The target is a bacterial histidine triad (HIT) family protein.

Target sequence: MSAESTPTSQADCLFCRIVAGEIPATIVHETPNTTAFRDIDPQAPTHVLVVPKRHVPTLAELADVSPEELAEVVRAAGEVARMEGLERGYRAVYNTGPDAQQSVFHAHVHVVGGRPMTWPPG

Starting nanobody sequence: EVQLVESGGGVVQPGGSLRLSCAASGFTVESSLMAWYRQAAGIERELIASIDKYDTTQYVDSVKGRFTISRDNSENTMYLQMNSLRAEDTGLYYCARITWSGDAHIYWGQGTLVTVSS

Here is the predicted structure of the unmutated complex.
């Protein structure tokens, strides 16, 4: 029906504005459809956010819109981990909804590492 | 309450220098993503420089090599040293604190005017 897809950016979205260069972030990796930047309140020695440049609220919705862009996000998370020297492993987390403490409704993957991670995950 | 107070603006000749200050209260500059924006007449505010909690700095191309962002954590103050000023640097300069951990918001100061004219 609709030729109109999910908007590729949103003017009041903090992460859209980071992608556009309107809000500063420490960019550590960039691919054609993703940007990776350091979390401003890191929870581990490495804490990087990998975000699609497209504005969608969750990774599940990104998968519906573009499996190719989802794969690019996942690959970028792996590249960040390699660049950060996380040879012993890392945890890639994406939060969906309020029980997961999602505070920014632009899909993002947390790459956390540089210490042993705990179990259970939450 | 978060407060940001800019100072140090003024009138200078092309090629001159100014140092802007941003005094912060209600949070610590040391643990924050801080930035300077400028707004020329009739234009939206534009990011010009930023500094994060690790002292990683970034600049837009138009100010690289001329402007230096820094902070003094003991005074809870951020600075912008502006050298080799040009007429196109004229505008209102705002300091900002950017958050997305818990509260996604940009906190703005009131601005300090910089005028570069011969």
């Amino acid at each position: 029906m609709s030729a109109e897809s999910t908007p590729t950016s949103q003017a009041d979205c903090l992460f859209c504005r980071i992608v556009a260069g309107e809000i500063p972030a420490t960019i550590v990796h960039e691919t054609p459809n993703t940007t990776a930047f350091r979390d401003i309140d890191p929870q581990a020695p490495t804490h990087v956010l990998v975000v699609p440049k497209r504005h969608v609220p969750t990774l599940a919705e990104l998968a519906d819109v573009s499996p190719e862009e989802l794969a690019e996000v996942v690959r970028a998370a792996g590249e960040v981990a390699r660049m950060e020297g996380l040879e012993r492993g890392y945890r890639a987390v994406y939060n969906t909804g309020p029980d997961a403490q999602q505070s920014v409704f632009h899909a993002h993957v947390h790459v956390v590492g540089g210490r042993p991670m705990t179990w259970p995950p939450g | 309450e978060v407060q940001l107070v800019e100072s140090g603006g003024g009138v200078v000749q092309p090629g001159g220098s100014l140092r802007l200050s941003c005094a912060a209260s209600g949070f610590t500059v040391e643990s924050s993503l801080m930035a300077w924006y400028r707004q020329a007449a009739g234009i939206e505010r534009e990011l010009i420089a930023s500094i994060d909690k690790y002292d990683t700095t970034q600049y837009v191309d138009s100010v690289k090599g001329r402007f230096t962002i820094s902070r003094d954590n003991s005074e809870n103050t951020m600075y912008l040293q502006m050298n080799s000023l040009r007429a196109e640097d004229t505008g209102l300069y705002y300091c900002a604190r950017i958050t997305w951990s818990g509260d996604a918001h940009i906190y703005w100061g009131q601005g300090t005017l910089v005028t570069v004219s011969s």

All structures and binding effects described here are computed predictions, and none has been measured.

Round 1 makes p.Thr56Ile in the binder's CDR2 (each chain is numbered sequentially). The starting design has no reliable pose, so Thr56 has no assignable contacts. The mutation is predicted to improve binding, and the variant becomes the working design. Ile56 makes no consistent target contact, leaving the gain unexplained.

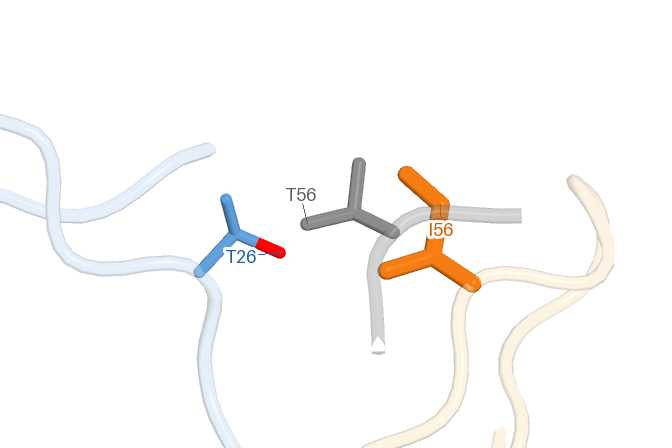
Binder mutation p.Thr56Ile near target Thr26, with the old side chain gray, the new one orange and the target blue. The close-ups each come from a single predicted structure, whose polar contacts are dashed; some don't hold up in repeat predictions, and the text doesn't count them.

Round 2 tries p.Ser50Thr in CDR2, where serine rests against target Pro24. The variant scores far below the working design and cannot be placed confidently. There may be no room for threonine's extra methyl group.

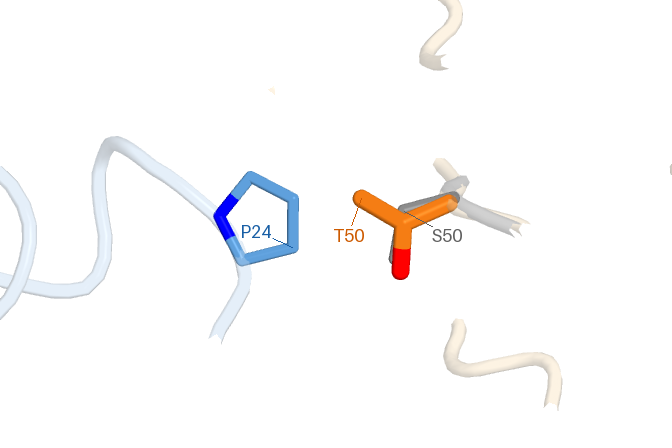
Binder p.Ser50Thr beside target Pro24, laid onto the earlier pose.

Round 3 combines p.Leu33Phe and p.Ala35Tyr in CDR1. Leu33 lies against target Pro24, while Ala35 has no steady partner. Together they are predicted to impair binding severely, and no dependable pose emerges. Either aromatic ring could crowd the interface.

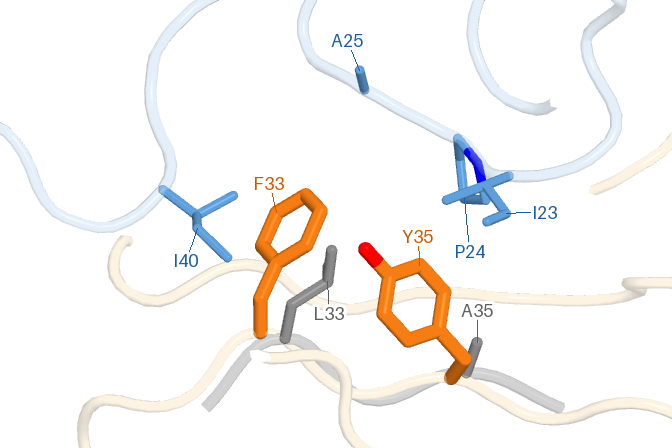
Binder p.Leu33Phe and p.Ala35Tyr with target Ile23, Pro24, Ala25 and Ile40.

Round 4 pairs p.Ser50Phe, at the contact with target Pro24, with p.Ile106Arg in CDR3, where isoleucine meets target Leu14 and Ile23. This scores far below the working design, with an uncertain pose. Bulk at position 50 or charge against hydrophobic side chains could be responsible.

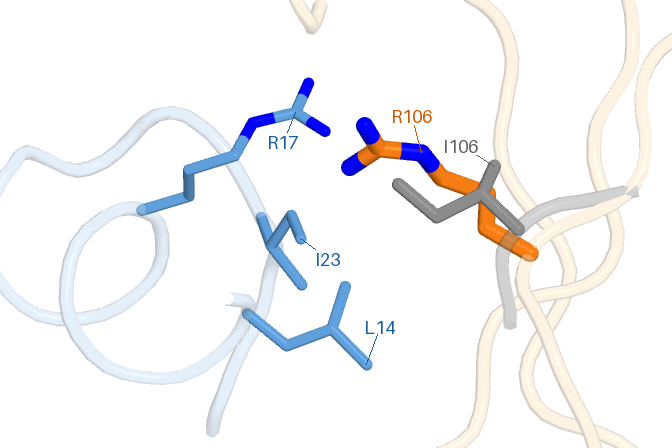
Binder p.Ile106Arg with target Leu14, Arg17 and Ile23, laid onto the earlier pose.

Round 5 introduces p.Glu30Ser in CDR1 and p.Ile98Val in CDR3. Glu30 has no lasting contact, while Ile98 touches target Ile23 and Pro24. The pair is predicted to improve binding and is kept. Ser30 remains unengaged, and Val98 retains only Pro24. Binder Asp52 now hydrogen-bonds to target Thr26, binder Ile56 leans on that threonine, and binder Gln58 reaches target Ile27. Meanwhile, binder Leu47, Lys53 and Gly102 lose their respective contacts with target Glu22, Asp41 and Ser103. The binder seems to shift, though neither mutation can be credited alone.

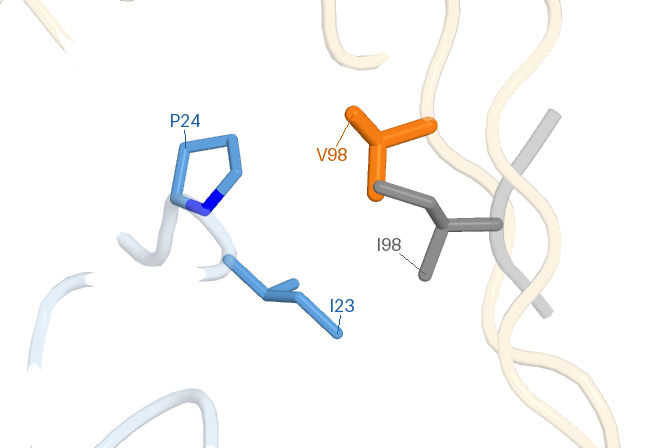
Binder p.Ile98Val beside target Ile23 and Pro24.

Round 6 makes p.Gln58Thr in CDR2 along with p.Val98Ile. Gln58 contacts target Thr26 and Ile27, and Val98 contacts target Pro24. The result scores far below the working design and lacks a reliable pose. Ile98 was accommodated earlier, so its effect may depend on the surrounding sequence.

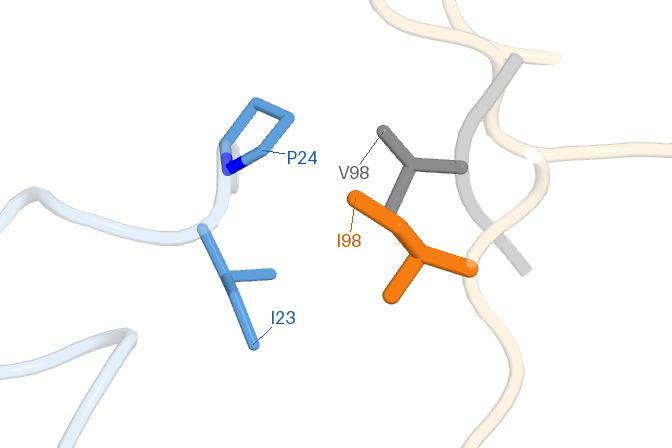
Binder p.Val98Ile beside target Ile23 and Pro24.

Round 7 changes CDR3 with p.Val98Tyr and p.Ser101Arg. The valine sits on target Pro24, and the serine grazes target Asp41. The mutations are predicted to impair binding greatly. No convincing pose remains, and either larger side chain might interfere.

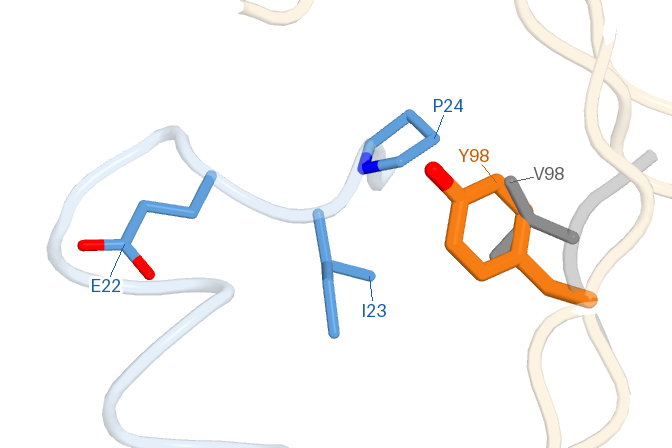
Binder p.Val98Tyr with target Glu22, Ile23 and Pro24.

Round 8 tests p.Gln58Thr alone, replacing the glutamine against target Thr26 and Ile27. It scores below the working design. Thr58 holds neither contact, perhaps because it is too short in this pose, although binder Ile106 gains contact with target Ile23.

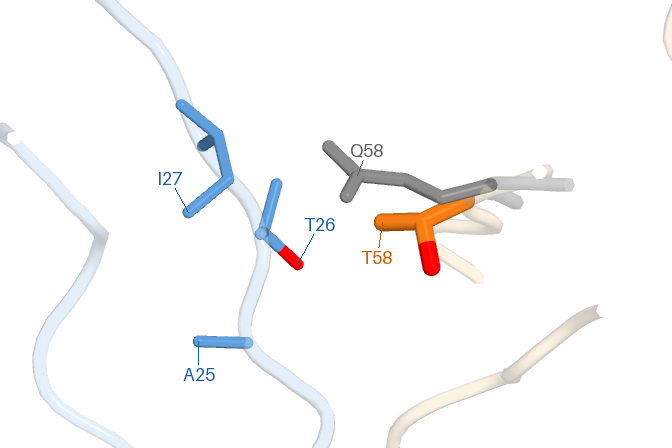
Binder p.Gln58Thr with target Ala25, Thr26 and Ile27.

Round 9 isolates p.Val98Tyr at the contact with target Pro24. It is predicted to impair binding sharply, leaving the pose unresolved. Tyrosine alone thus suffices for a loss like that in round 7, probably through crowding.

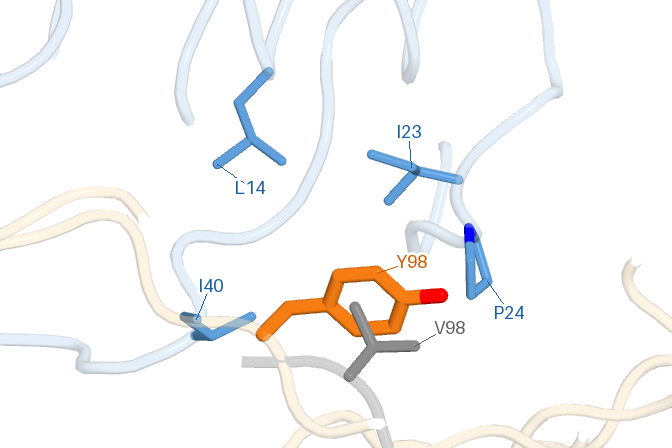
Binder p.Val98Tyr with target Leu14, Ile23, Pro24 and Ile40.

Round 10 brings p.Gly102Gln and p.Asp103Pro into CDR3. Gly102 only brushes target Leu14, and Asp103 has no stable contact. The variant scores far above the working design and replaces it. Gln102 hydrogen-bonds to the backbone of target Asp12 and Leu14, while Pro103 rests on Asp12. Binder Lys53 regains its salt bridge to target Asp41, and binder Val98 and Ala104 meet target Ile23. Binder Asp52 and Gln58 let go of target Thr26 and Ile27, respectively. Glutamine may anchor the loop, while proline may stiffen it and remove a negative charge near target Asp12, but their shares are not separated here.

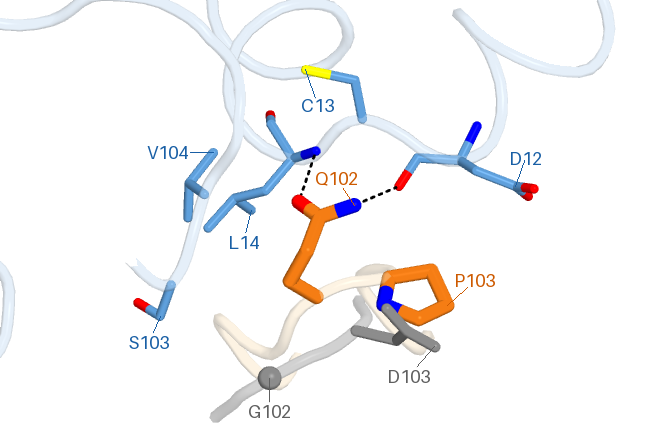
Binder p.Gly102Gln and p.Asp103Pro with target Asp12, Cys13, Leu14, Ser103 and Val104, the old binder laid onto the new pose.

Round 11 combines p.Gln58Thr and p.Gln102Gly, replacing the glutamines that touch target Thr26 and the backbone of Asp12 and Leu14. This is predicted to impair binding. Thr58 only skims target Pro24, Ala25 and Thr26, Gly102 has no steady contact, and binder Pro103 leaves target Asp12. The lost hydrogen bonds plausibly matter, though position 58 may contribute.

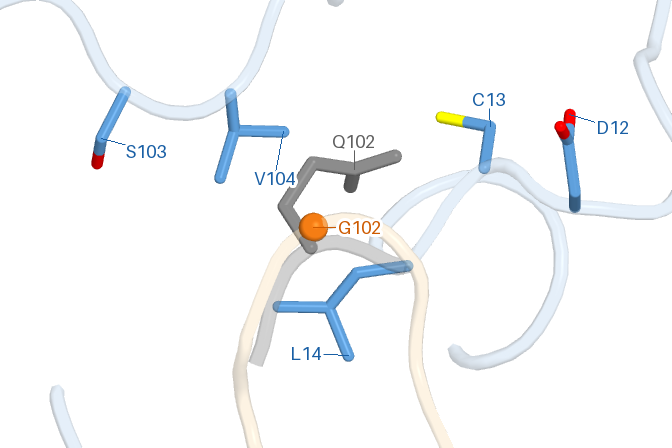
Binder p.Gln102Gly with target Asp12, Cys13, Leu14, Ser103 and Val104.

Round 12 tries p.Ala35Tyr with p.Gln102Asn. Ala35 lightly touches target Pro24, and Gln102 makes the backbone hydrogen bonds just described. The variant scores far below the working design, without a trustworthy pose. Tyrosine may be too large, asparagine too short, or both.

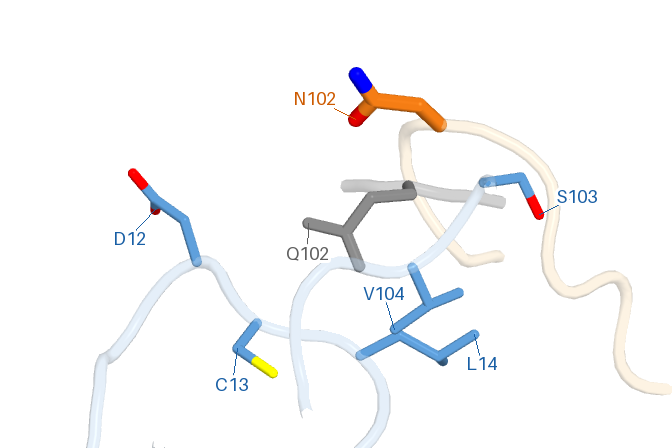
Binder p.Gln102Asn with target Asp12, Cys13, Leu14, Ser103 and Val104.

Round 13 makes p.Val98Trp and p.Ile106Met. Both original residues contact target Ile23, and the valine also meets Pro24. The pair is predicted to impair binding heavily, and placement becomes uncertain. Crowding by tryptophan would echo tyrosine at this position, but methionine is not tested separately.

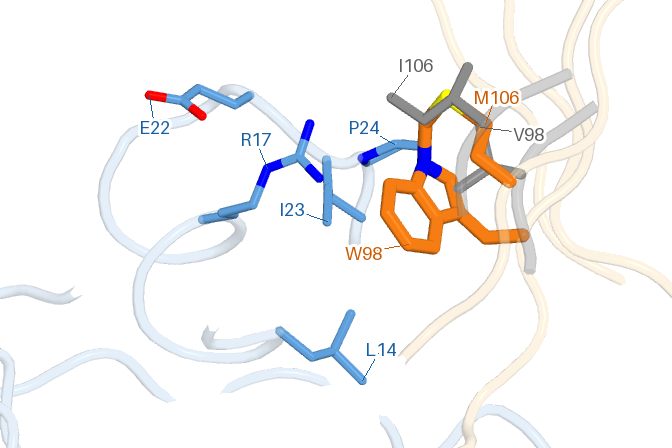
Binder p.Val98Trp and p.Ile106Met with target Leu14, Arg17, Glu22, Ile23 and Pro24.

Round 14 applies p.Lys53Tyr to the CDR2 lysine that pairs with target Asp41. It scores below the working design. Tyr53 lies against target Ile40 instead, which apparently does not repay the lost salt bridge.

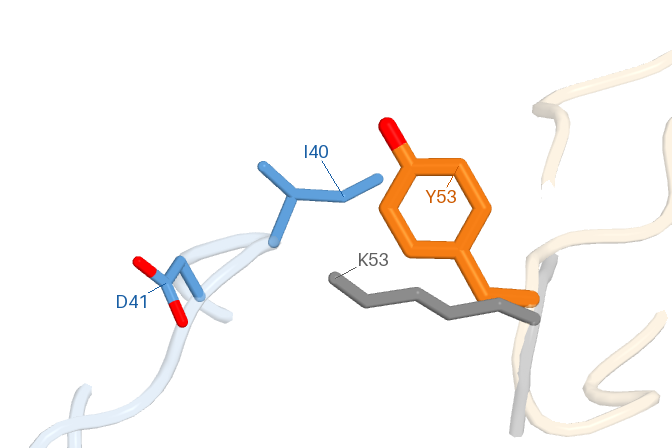
Binder p.Lys53Tyr beside target Ile40 and Asp41.

Round 15 joins p.Gln58Thr with p.His105Ser in CDR3. Gln58 touches target Thr26, while His105 has no persistent contact. The combination is predicted to improve binding and is carried forward. Thr58 keeps the Thr26 contact, Ser105 stays unengaged, and binder Gln102 adds packing against target Cys13. Since Thr58 alone was unfavorable earlier, the gain may reflect Ser105 or the altered CDR3 background; the contacts do not settle it.

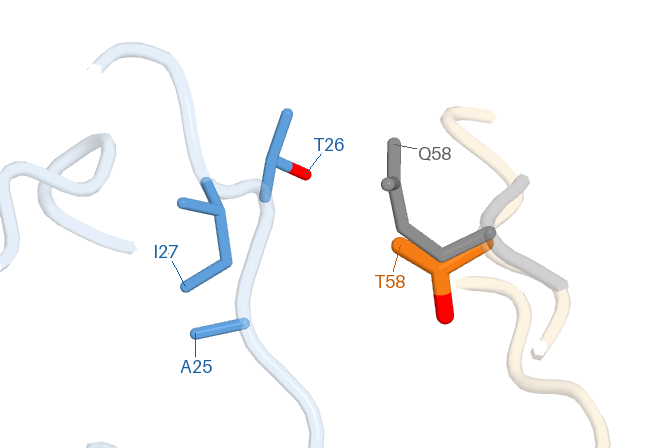
Binder p.Gln58Thr with target Ala25, Thr26 and Ile27.

Round 16 tests p.Leu33Asp and p.Ala104Phe. Leu33 lies against target Pro24 and Ile40, and Ala104 against target Ile23. The variant scores far below the working design and has no reliable pose. A carboxylate on a hydrophobic patch, or a ring in alanine's space, could explain this.

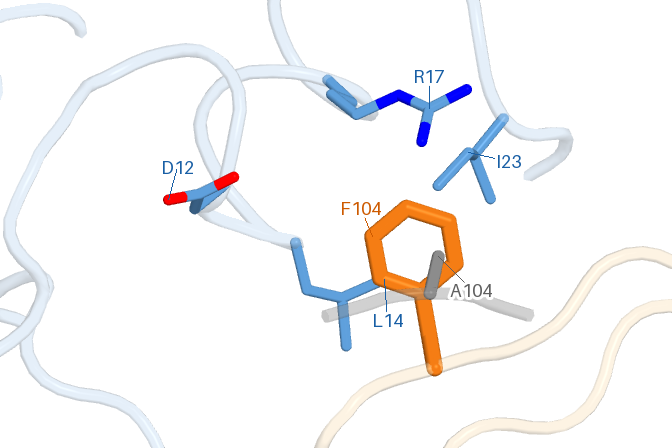
Binder p.Ala104Phe with target Asp12, Leu14, Arg17 and Ile23.

The best design overall comes from round 15 and scores far above the start, with a confidently predicted interface. It carries p.Glu30Ser, p.Thr56Ile, p.Gln58Thr, p.Ile98Val, p.Gly102Gln, p.Asp103Pro and p.His105Ser.

Final sequence: EVQLVESGGGVVQPGGSLRLSCAASGFTVSSSLMAWYRQAAGIERELIASIDKYDITTYVDSVKGRFTISRDNSENTMYLQMNSLRAEDTGLYYCARVTWSQPASIYWGQGTLVTVSS

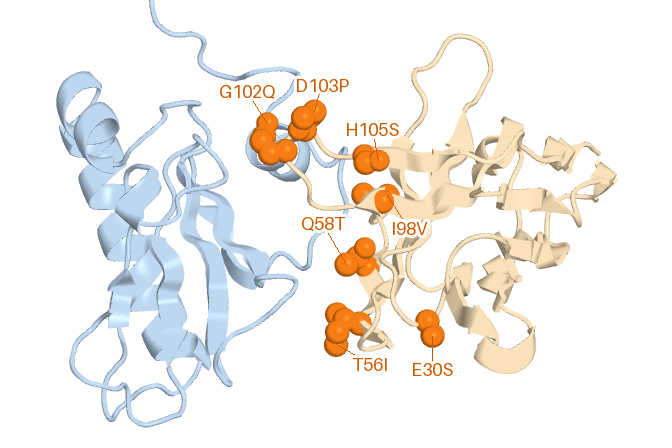
The final complex, with the target pale blue, the binder pale orange and side chains that differ from the start as orange spheres.

The predictions favor a binder that covers target Ile23 and Pro24 with small or aliphatic side chains: Leu33, Leu47, Ser50, Val98, Ala104 and Ile106. Binder Trp100, never varied, spreads across target Leu14, Ile18, Ala25, Phe37, Asp39 and Ile40 and hydrogen-bonds to the Pro24 backbone. Also unvaried, binder Tyr37 bonds to the backbone of target Glu22, and binder Tyr54 rests on target Pro42.

Around this core, they favor glutamine and proline at binder positions 102 and 103 against target Asp12 to Leu14, a positive lysine at 53 facing target Asp41, and isoleucine at 56 by target Thr26. Binder Thr58 is favored only in the variant that also has Ser105. The clearest things to avoid are a large aromatic at 98, even modest enlargement at 50, and losing the salt bridge at 53. Rings at 33, 35 or 104, charges at 33 or 106, and shorter residues at 102 also look unfavorable, though that evidence comes only from combined mutations.